# Reading a nanobody interface through its substitutions

We start with a 115-residue nanobody set against an Arm DNA-binding domain-containing protein from Alistipes. Every verdict on binding, like every structure, comes from computation rather than measurement.

The target sequence, possibly a single domain: MNTSVSAMLFTSKTLANGEHPLMLRLTKNRKLKYISLHLSLNAQYWDAKKGRPRRHCPNREKIIALIEQKIREYEE

The starting nanobody: QVQLVESGGALVQPGGSLRLSCAASGFSVSINYLRWYRQAPGKEREWVAGMNGITDSTSYEDSVKGRFTISRDDARNTVYLQMNSLKPEDTAVYYCNVELRREYWGQGTQVTVSS

Modelled complex:
Amino acid sequence: MNTSVSAMLFTSKTLANGEHPLMLRLTKNRKLKYISLHLSLNAQYWDAKKGRPRRHCPNREKIIALIEQKIREYEE
Amino acid sequence: QVQLVESGGALVQPGGSLRLSCAASGFSVSINYLRWYRQAPGKEREWVAGMNGITDSTSYEDSVKGRFTISRDDARNTVYLQMNSLKPEDTAVYYCNVELRREYWGQGTQVTVSS
Repeated sequence: MNTSVSAMLFTSKTLANGEHPLMLRLTKNRKLKYISLHLSLNAQYWDAKKGRPRRHCPNREKIIALIEQKIREYEE
Repeated sequence: QVQLVESGGALVQPGGSLRLSCAASGFSVSINYLRWYRQAPGKEREWVAGMNGITDSTSYEDSVKGRFTISRDDARNTVYLQMNSLKPEDTAVYYCNVELRREYWGQGTQVTVSS
């Protein structure tokens, strides 16, 4: 059984300000769950391949720290 | 281990002010979403205020807007609730809350507004 945890920008939803919700995607036993990280970003600031904000993203280092914290919370 | 410890609750007169503190350990207030809740006798626990540690965005329940202010001190890993123009209906136990994998709560601090 494998649990995977990753951050993703939810581009299927666009907020009034043109940004997309940042979500934590959980996969356990082939079942998906999305958890809000209470943040949104413009798509230009998101690196979908790396699952991280790009270099010029506002609050980049704090967002990375949050993603890392969330991954640790759901590991094992 | 995650802990939240509220303090600063007291008996105050209507129109008075009070600052509550929530000392956090086991996680950083500077990147997490911290909230204040309150529970009056015989009532359900209700949301009062929230603060996004990353964006510094704050939000408040309508009845406290303009009177209550949430803030934080990253060096002390502590969140505050400044309460001004207190009313008898603000009487409650106030709780600090963080949303990690689970929700964590402090034990609460009693605020009583009475003449």

We number sequentially along each chain, without an antibody numbering scheme.

In CDR1, I31 rests against the target's helical K62, A65 and Q69, N32 hydrogen-bonds to Q69, and Y33 leans on the target's loop residue H38. In CDR2, N52 bonds to that histidine's backbone, while I54 nestles among target L39, N59, K62, I63 and L66. The backbones of binder S30 and G53 bond to K62, which also lies near the like-charged framework R72. In CDR3, the backbones of E99 and R101 bond to target K70 and E73 respectively, and R101 lies against E73 and Y74.

Each round modifies the best design so far, the incumbent.

## 1. Positions 53, 54 and 99

Following G to S at position 53, I to V at 54 and E to D at 99, predicted affinity turns out essentially unchanged. S53 keeps the backbone bond to target K62. The smaller V54 reaches only L39 and K62, and D99 gives up the bond to K70. Binder R101 gains a bond to the backbone of target E73, perhaps compensating. We keep the starting design.

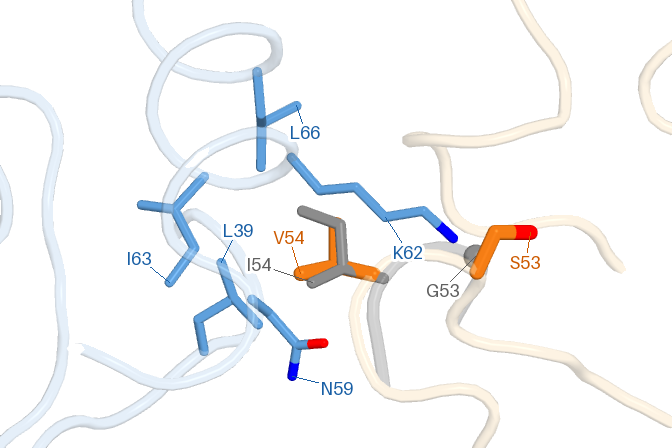
I to V at 54 and G to S at 53 near target L39, K62 and L66, with old side chains gray, new ones orange and target residues blue. The close-ups each come from a single predicted structure, whose polar contacts are dashed; some don't hold up in repeat predictions, and the text doesn't count them.

## 2. Positions 33, 99 and 100

Carrying Y to K at position 33, E to W at 99 and L to V at 100, the binder is predicted to be severely impaired. No reliable pose emerges. Y33 had covered target H38, E99 had bonded to K70, and L100 had grazed the helix. Losing an aromatic ring while adding bulk at 99 may disrupt that fit.

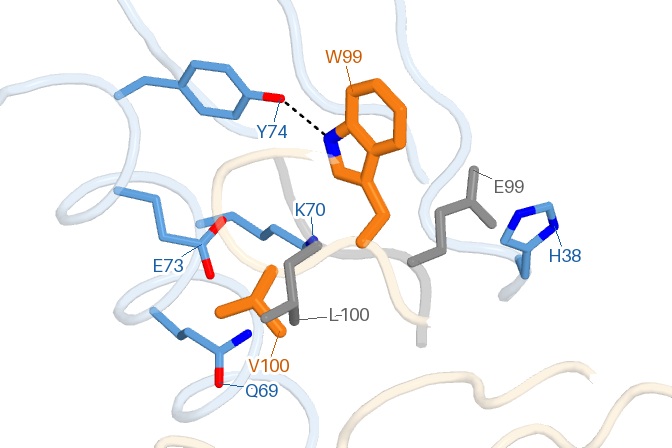
L to V at 100 and E to W at 99, with target H38, K70 and E73.

## 3. Positions 52 and 101

With N to M at position 52 and R to K at 101 in place, modelled binding is stronger than for the incumbent. M52 trades a hydrogen bond for packing against target H38 and L39, a surface that plausibly suits its flexible, nonpolar chain. K101 preserves arginine's contacts. That points toward methionine without isolating it. Although binder S30 and G53 lose their bonds to K62, this becomes our incumbent.

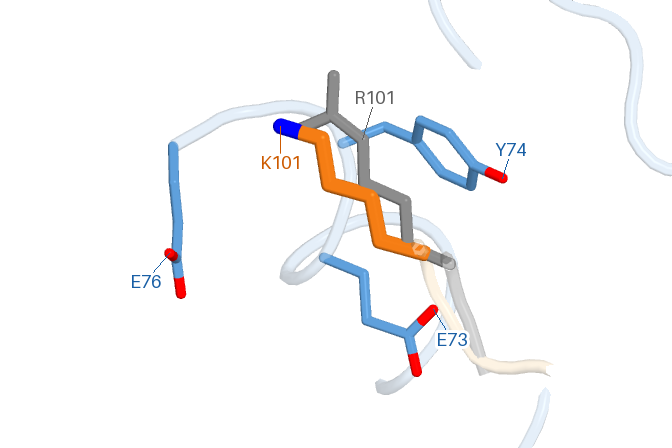
R to K at 101, beside target E73, Y74 and E76.

## 4. Positions 52 and 57

After M to D at position 52 and S to T at 57, predicted affinity turns out far lower. The binder cannot be placed with confidence. S57 had no consistent target contact, so suspicion falls on aspartate, which puts a short, charged group where methionine covered target H38 and L39.

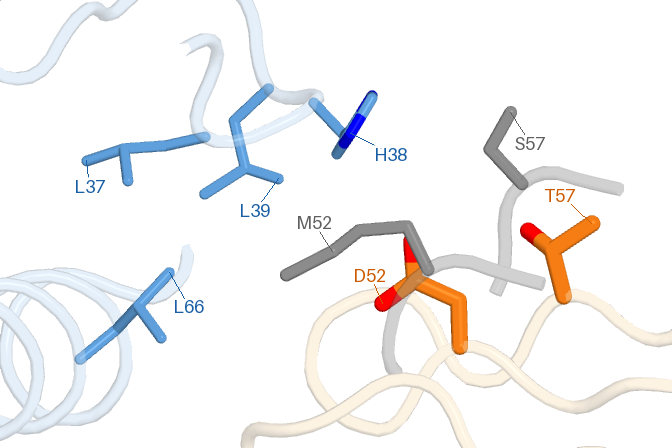
M to D at 52 and S to T at 57, with target H38 and L39.

## 5. Positions 31 and 55

Carrying I to Q at position 31 and T to G at 55, the binder is expected to bind much worse. There is no dependable pose. In the incumbent, I31 sits against target K62, A65 and L66, a largely nonpolar patch that may suit an amide poorly. T55 only brushed L39 and N59, but glycine could also loosen CDR2.

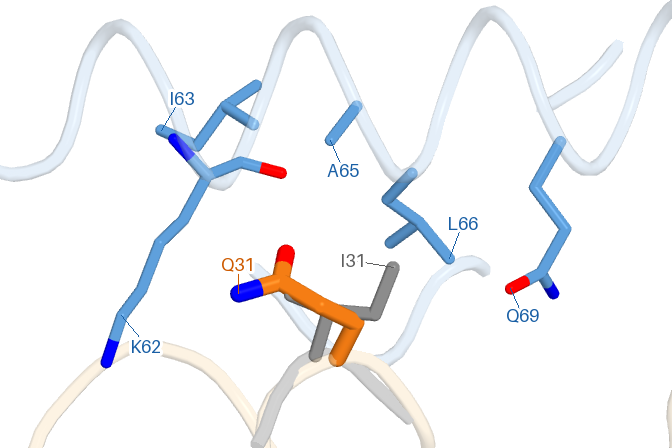
I to Q at 31, laid onto the earlier design's pose, near target K62, A65 and L66.

## 6. Positions 31 and 100

With I to S at position 31 and L to Q at 100, computed binding is far weaker. Again the pose is uncertain. Serine is probably too small and polar to cover isoleucine's patch, though we have also replaced the leucine lying against target E73.

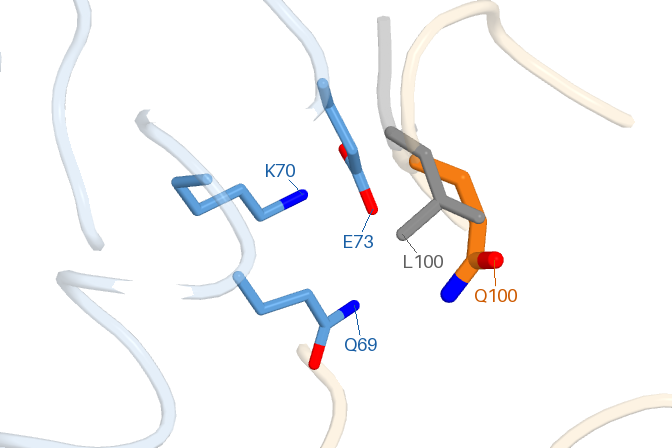
L to Q at 100, beside target Q69, K70 and E73.

## 7. Positions 54 and 101

Following I to V at position 54 and K to R at 101, predicted affinity stays about level. Valine loses touch with target I63 and L66. Arginine adds a bond to the backbone of E73, and binder E99 gains one to target H38. Lost packing and new bonds may cancel, and the incumbent stays.

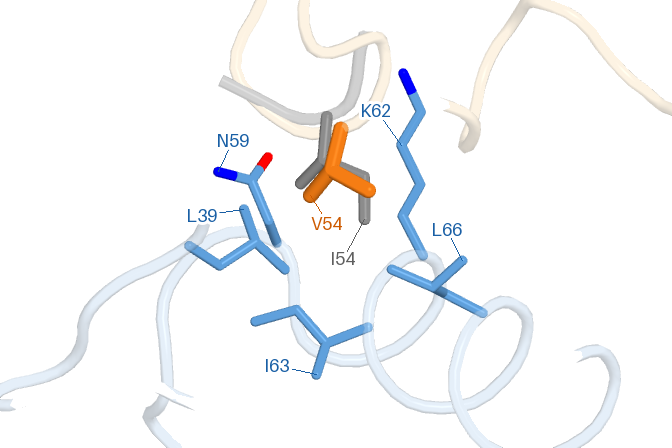
I to V at 54, among target L39, N59, K62, I63 and L66.

## 8. Positions 31 and 101

Carrying I to Y at position 31 and K to Y at 101, the binder suffers a large predicted setback. No convincing pose is found. A rigid ring may crowd the target helix around A65, while the other tyrosine removes a positive charge beside target E73. We cannot separate those effects.

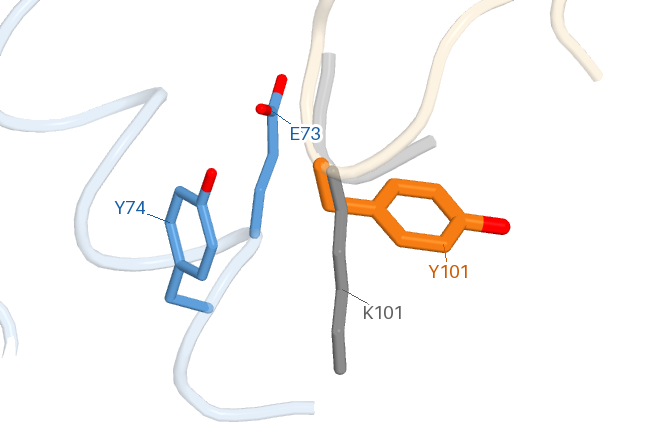
K to Y at 101, beside target E73 and Y74.

## 9. Positions 30 and 99

With S to L at position 30 and E to D at 99, modelled binding is weaker than for the incumbent. L30 now rests on target K62, which serine hardly reached, and D99 retains the backbone bond to K70. But binder L100 loses target E73, and K101 loses Y74. A new CDR1 contact apparently fails to pay for a looser CDR3.

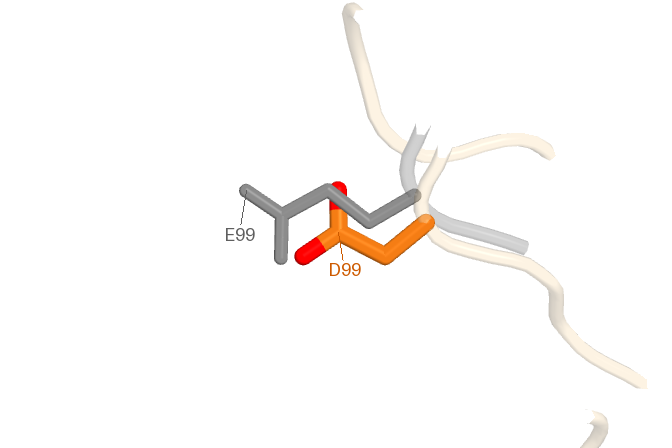
E to D at 99, with no target residue close enough to draw.

## 10. Positions 53, 100 and 101

Following G to S at position 53, L to H at 100 and K to R at 101, predicted affinity turns out higher. S53, like glycine, makes no lasting contact, and H100 takes over leucine's place against target E73. R101 keeps lysine's contacts and adds bonds to the backbones of E73 and E76, while binder E99 bonds to target H38.

Arginine's several hydrogen-bond donors plausibly suit those backbone oxygens, although no single substitution can claim the gain. All three pass into the new incumbent.

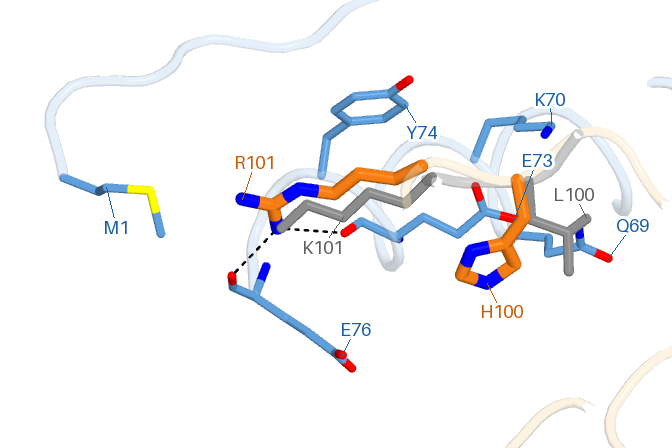
K to R at 101 and L to H at 100, with target E73, Y74 and E76.

## 11. Positions 31 and 100

Carrying I to L at position 31 and H to R at 100, the binder is greatly impaired in predicted binding. R100 gains a salt bridge to target E73, packing on Q69 and a backbone bond to Y74. Yet L31 holds only K62, losing A65 and L66, and binder E99 loses its bond to H38. Leucine is isoleucine's isomer, so shape may matter here as well as hydrophobicity.

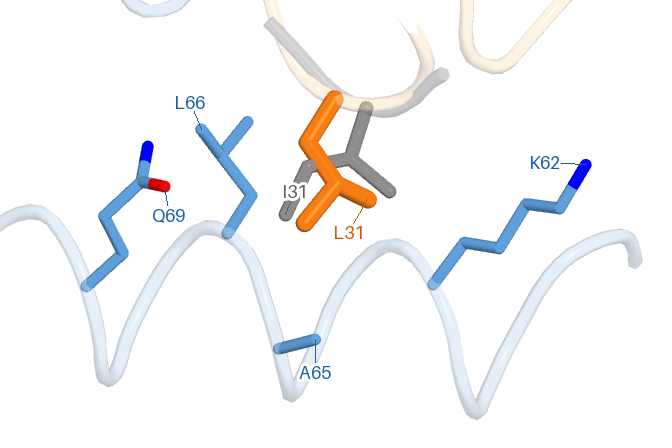
I to L at 31, beside target K62, A65 and L66.

## 12. Positions 31 and 52

With I to T at position 31 and M to N at 52, computed binding is much weaker. No pose is trustworthy. Both substitutions put polar groups where nonpolar chains had packed. The starting design held a pose with N52, so threonine is the likelier culprit, despite branching as isoleucine does.

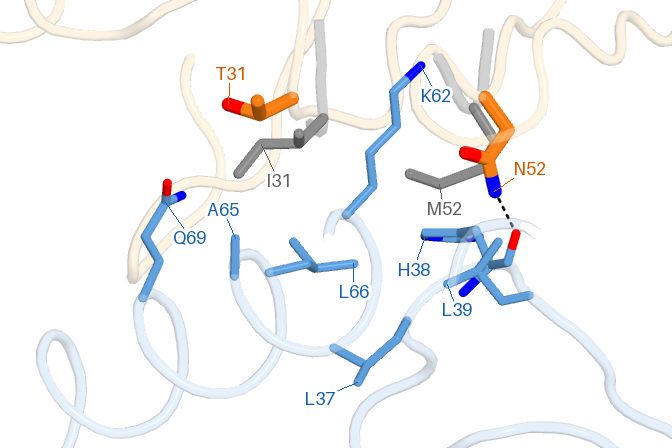
M to N at 52 and I to T at 31, with target H38, L39, A65 and L66.

## 13. Positions 33 and 101

After Y to W at position 33 and R to Y at 101, predicted affinity drops sharply. W33 still meets target H38, and Y101 still lies against E73 and Y74, but all of arginine's hydrogen bonds disappear. Binder H100 gains a bond to E73, seemingly too little to compensate. Tryptophan's bulk may contribute too.

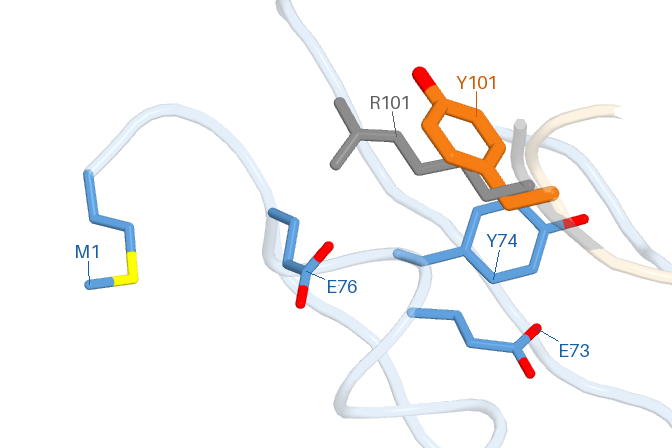
R to Y at 101, beside target E73, Y74 and E76.

## 14. Positions 30 and 54

Carrying S to A at position 30 and I to V at 54, the binder is predicted to fare far worse. A30, like serine, just skims target K62. V54 lets go of I63 and L66, while binder H100 gains a bond to E73. Valine appeared in two level rounds, so these contacts do not explain so large a fall.

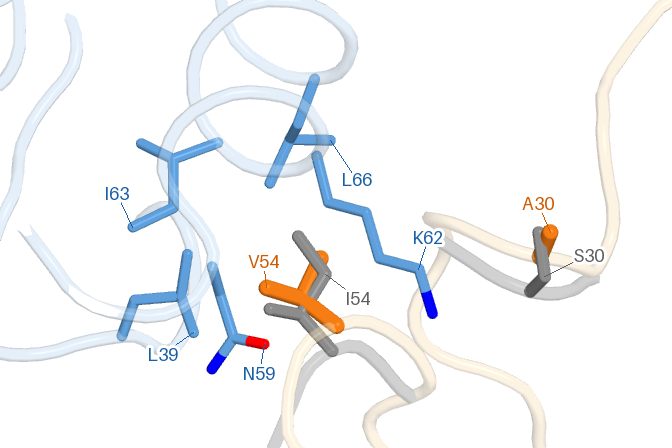
I to V at 54 and S to A at 30, with target K62, I63 and L66.

## 15. Positions 99 and 101

With E to S at position 99 and R to L at 101, modelled binding is weaker than for the incumbent. S99 keeps the backbone bond to target K70 but no longer reaches H38. L101 packs against target I35, E73 and Y74 without hydrogen-bonding. Although binder H100 picks up a bond to E73, the lost polar contacts probably count for more.

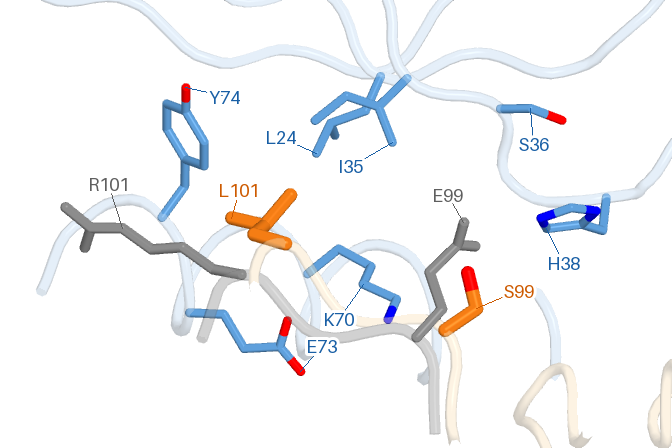
R to L at 101 and E to S at 99, with target I35, H38, K70, E73 and Y74.

## 16. Positions 31 and 52

Following I to Q at position 31 and M to Y at 52, predicted affinity turns out far lower. We get no credible pose. Glutamine again brings polarity to the patch at target A65 and L66, and tyrosine may fit H38 and L39 less readily than pliable methionine.

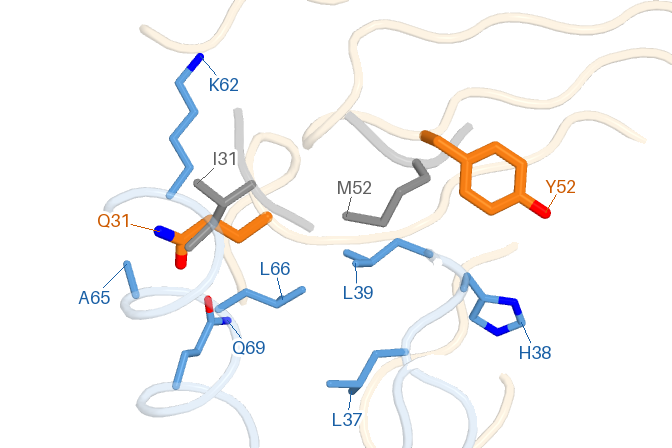
M to Y at 52 and I to Q at 31, with target H38, L39, A65 and L66.

## What the predictions favor

The best design comes from round 10 and differs from the start by N to M at position 52, G to S at 53 and L to H at 100. Its predicted binding is far better than the start's, with moderate confidence in the interface.

Its sequence is: QVQLVESGGALVQPGGSLRLSCAASGFSVSINYLRWYRQAPGKEREWVAGMMSITDSTSYEDSVKGRFTISRDDARNTVYLQMNSLKPEDTAVYYCNVEHRREYWGQGTQVTVSS

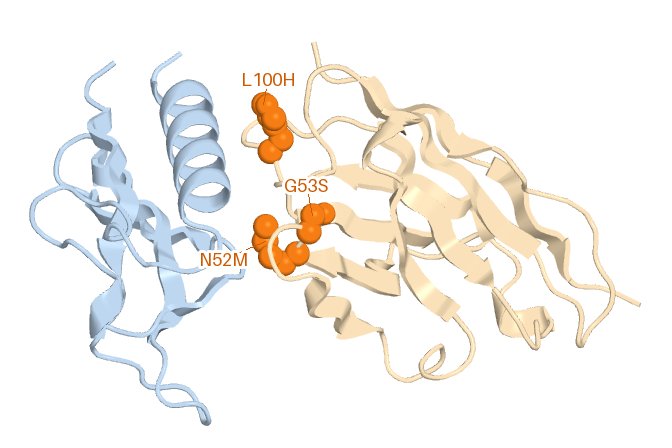
The final complex, target pale blue and binder pale orange, with side chains that differ from the start as orange spheres.

Substitutions always came in groups, so each preference is an inference. The predictions favor nonpolar packing from CDR1 and CDR2: isoleucine at 31 against target K62, A65 and L66, methionine at 52 against H38 and L39, and isoleucine at 54, where valine is only sometimes tolerated. Binder N32 and Y33 hold target Q69 and H38 alongside them.

In CDR3, they favor a glutamate at 99 long enough to reach target H38, histidine at 100 against E73, and a long, positive side chain at 101, with arginine bonding to the backbones of E73 and E76. They argue against aspartate or tyrosine at 52, uncharged replacements at 101 and, most consistently, disturbing I31, since every design that replaces it is predicted to bind far worse.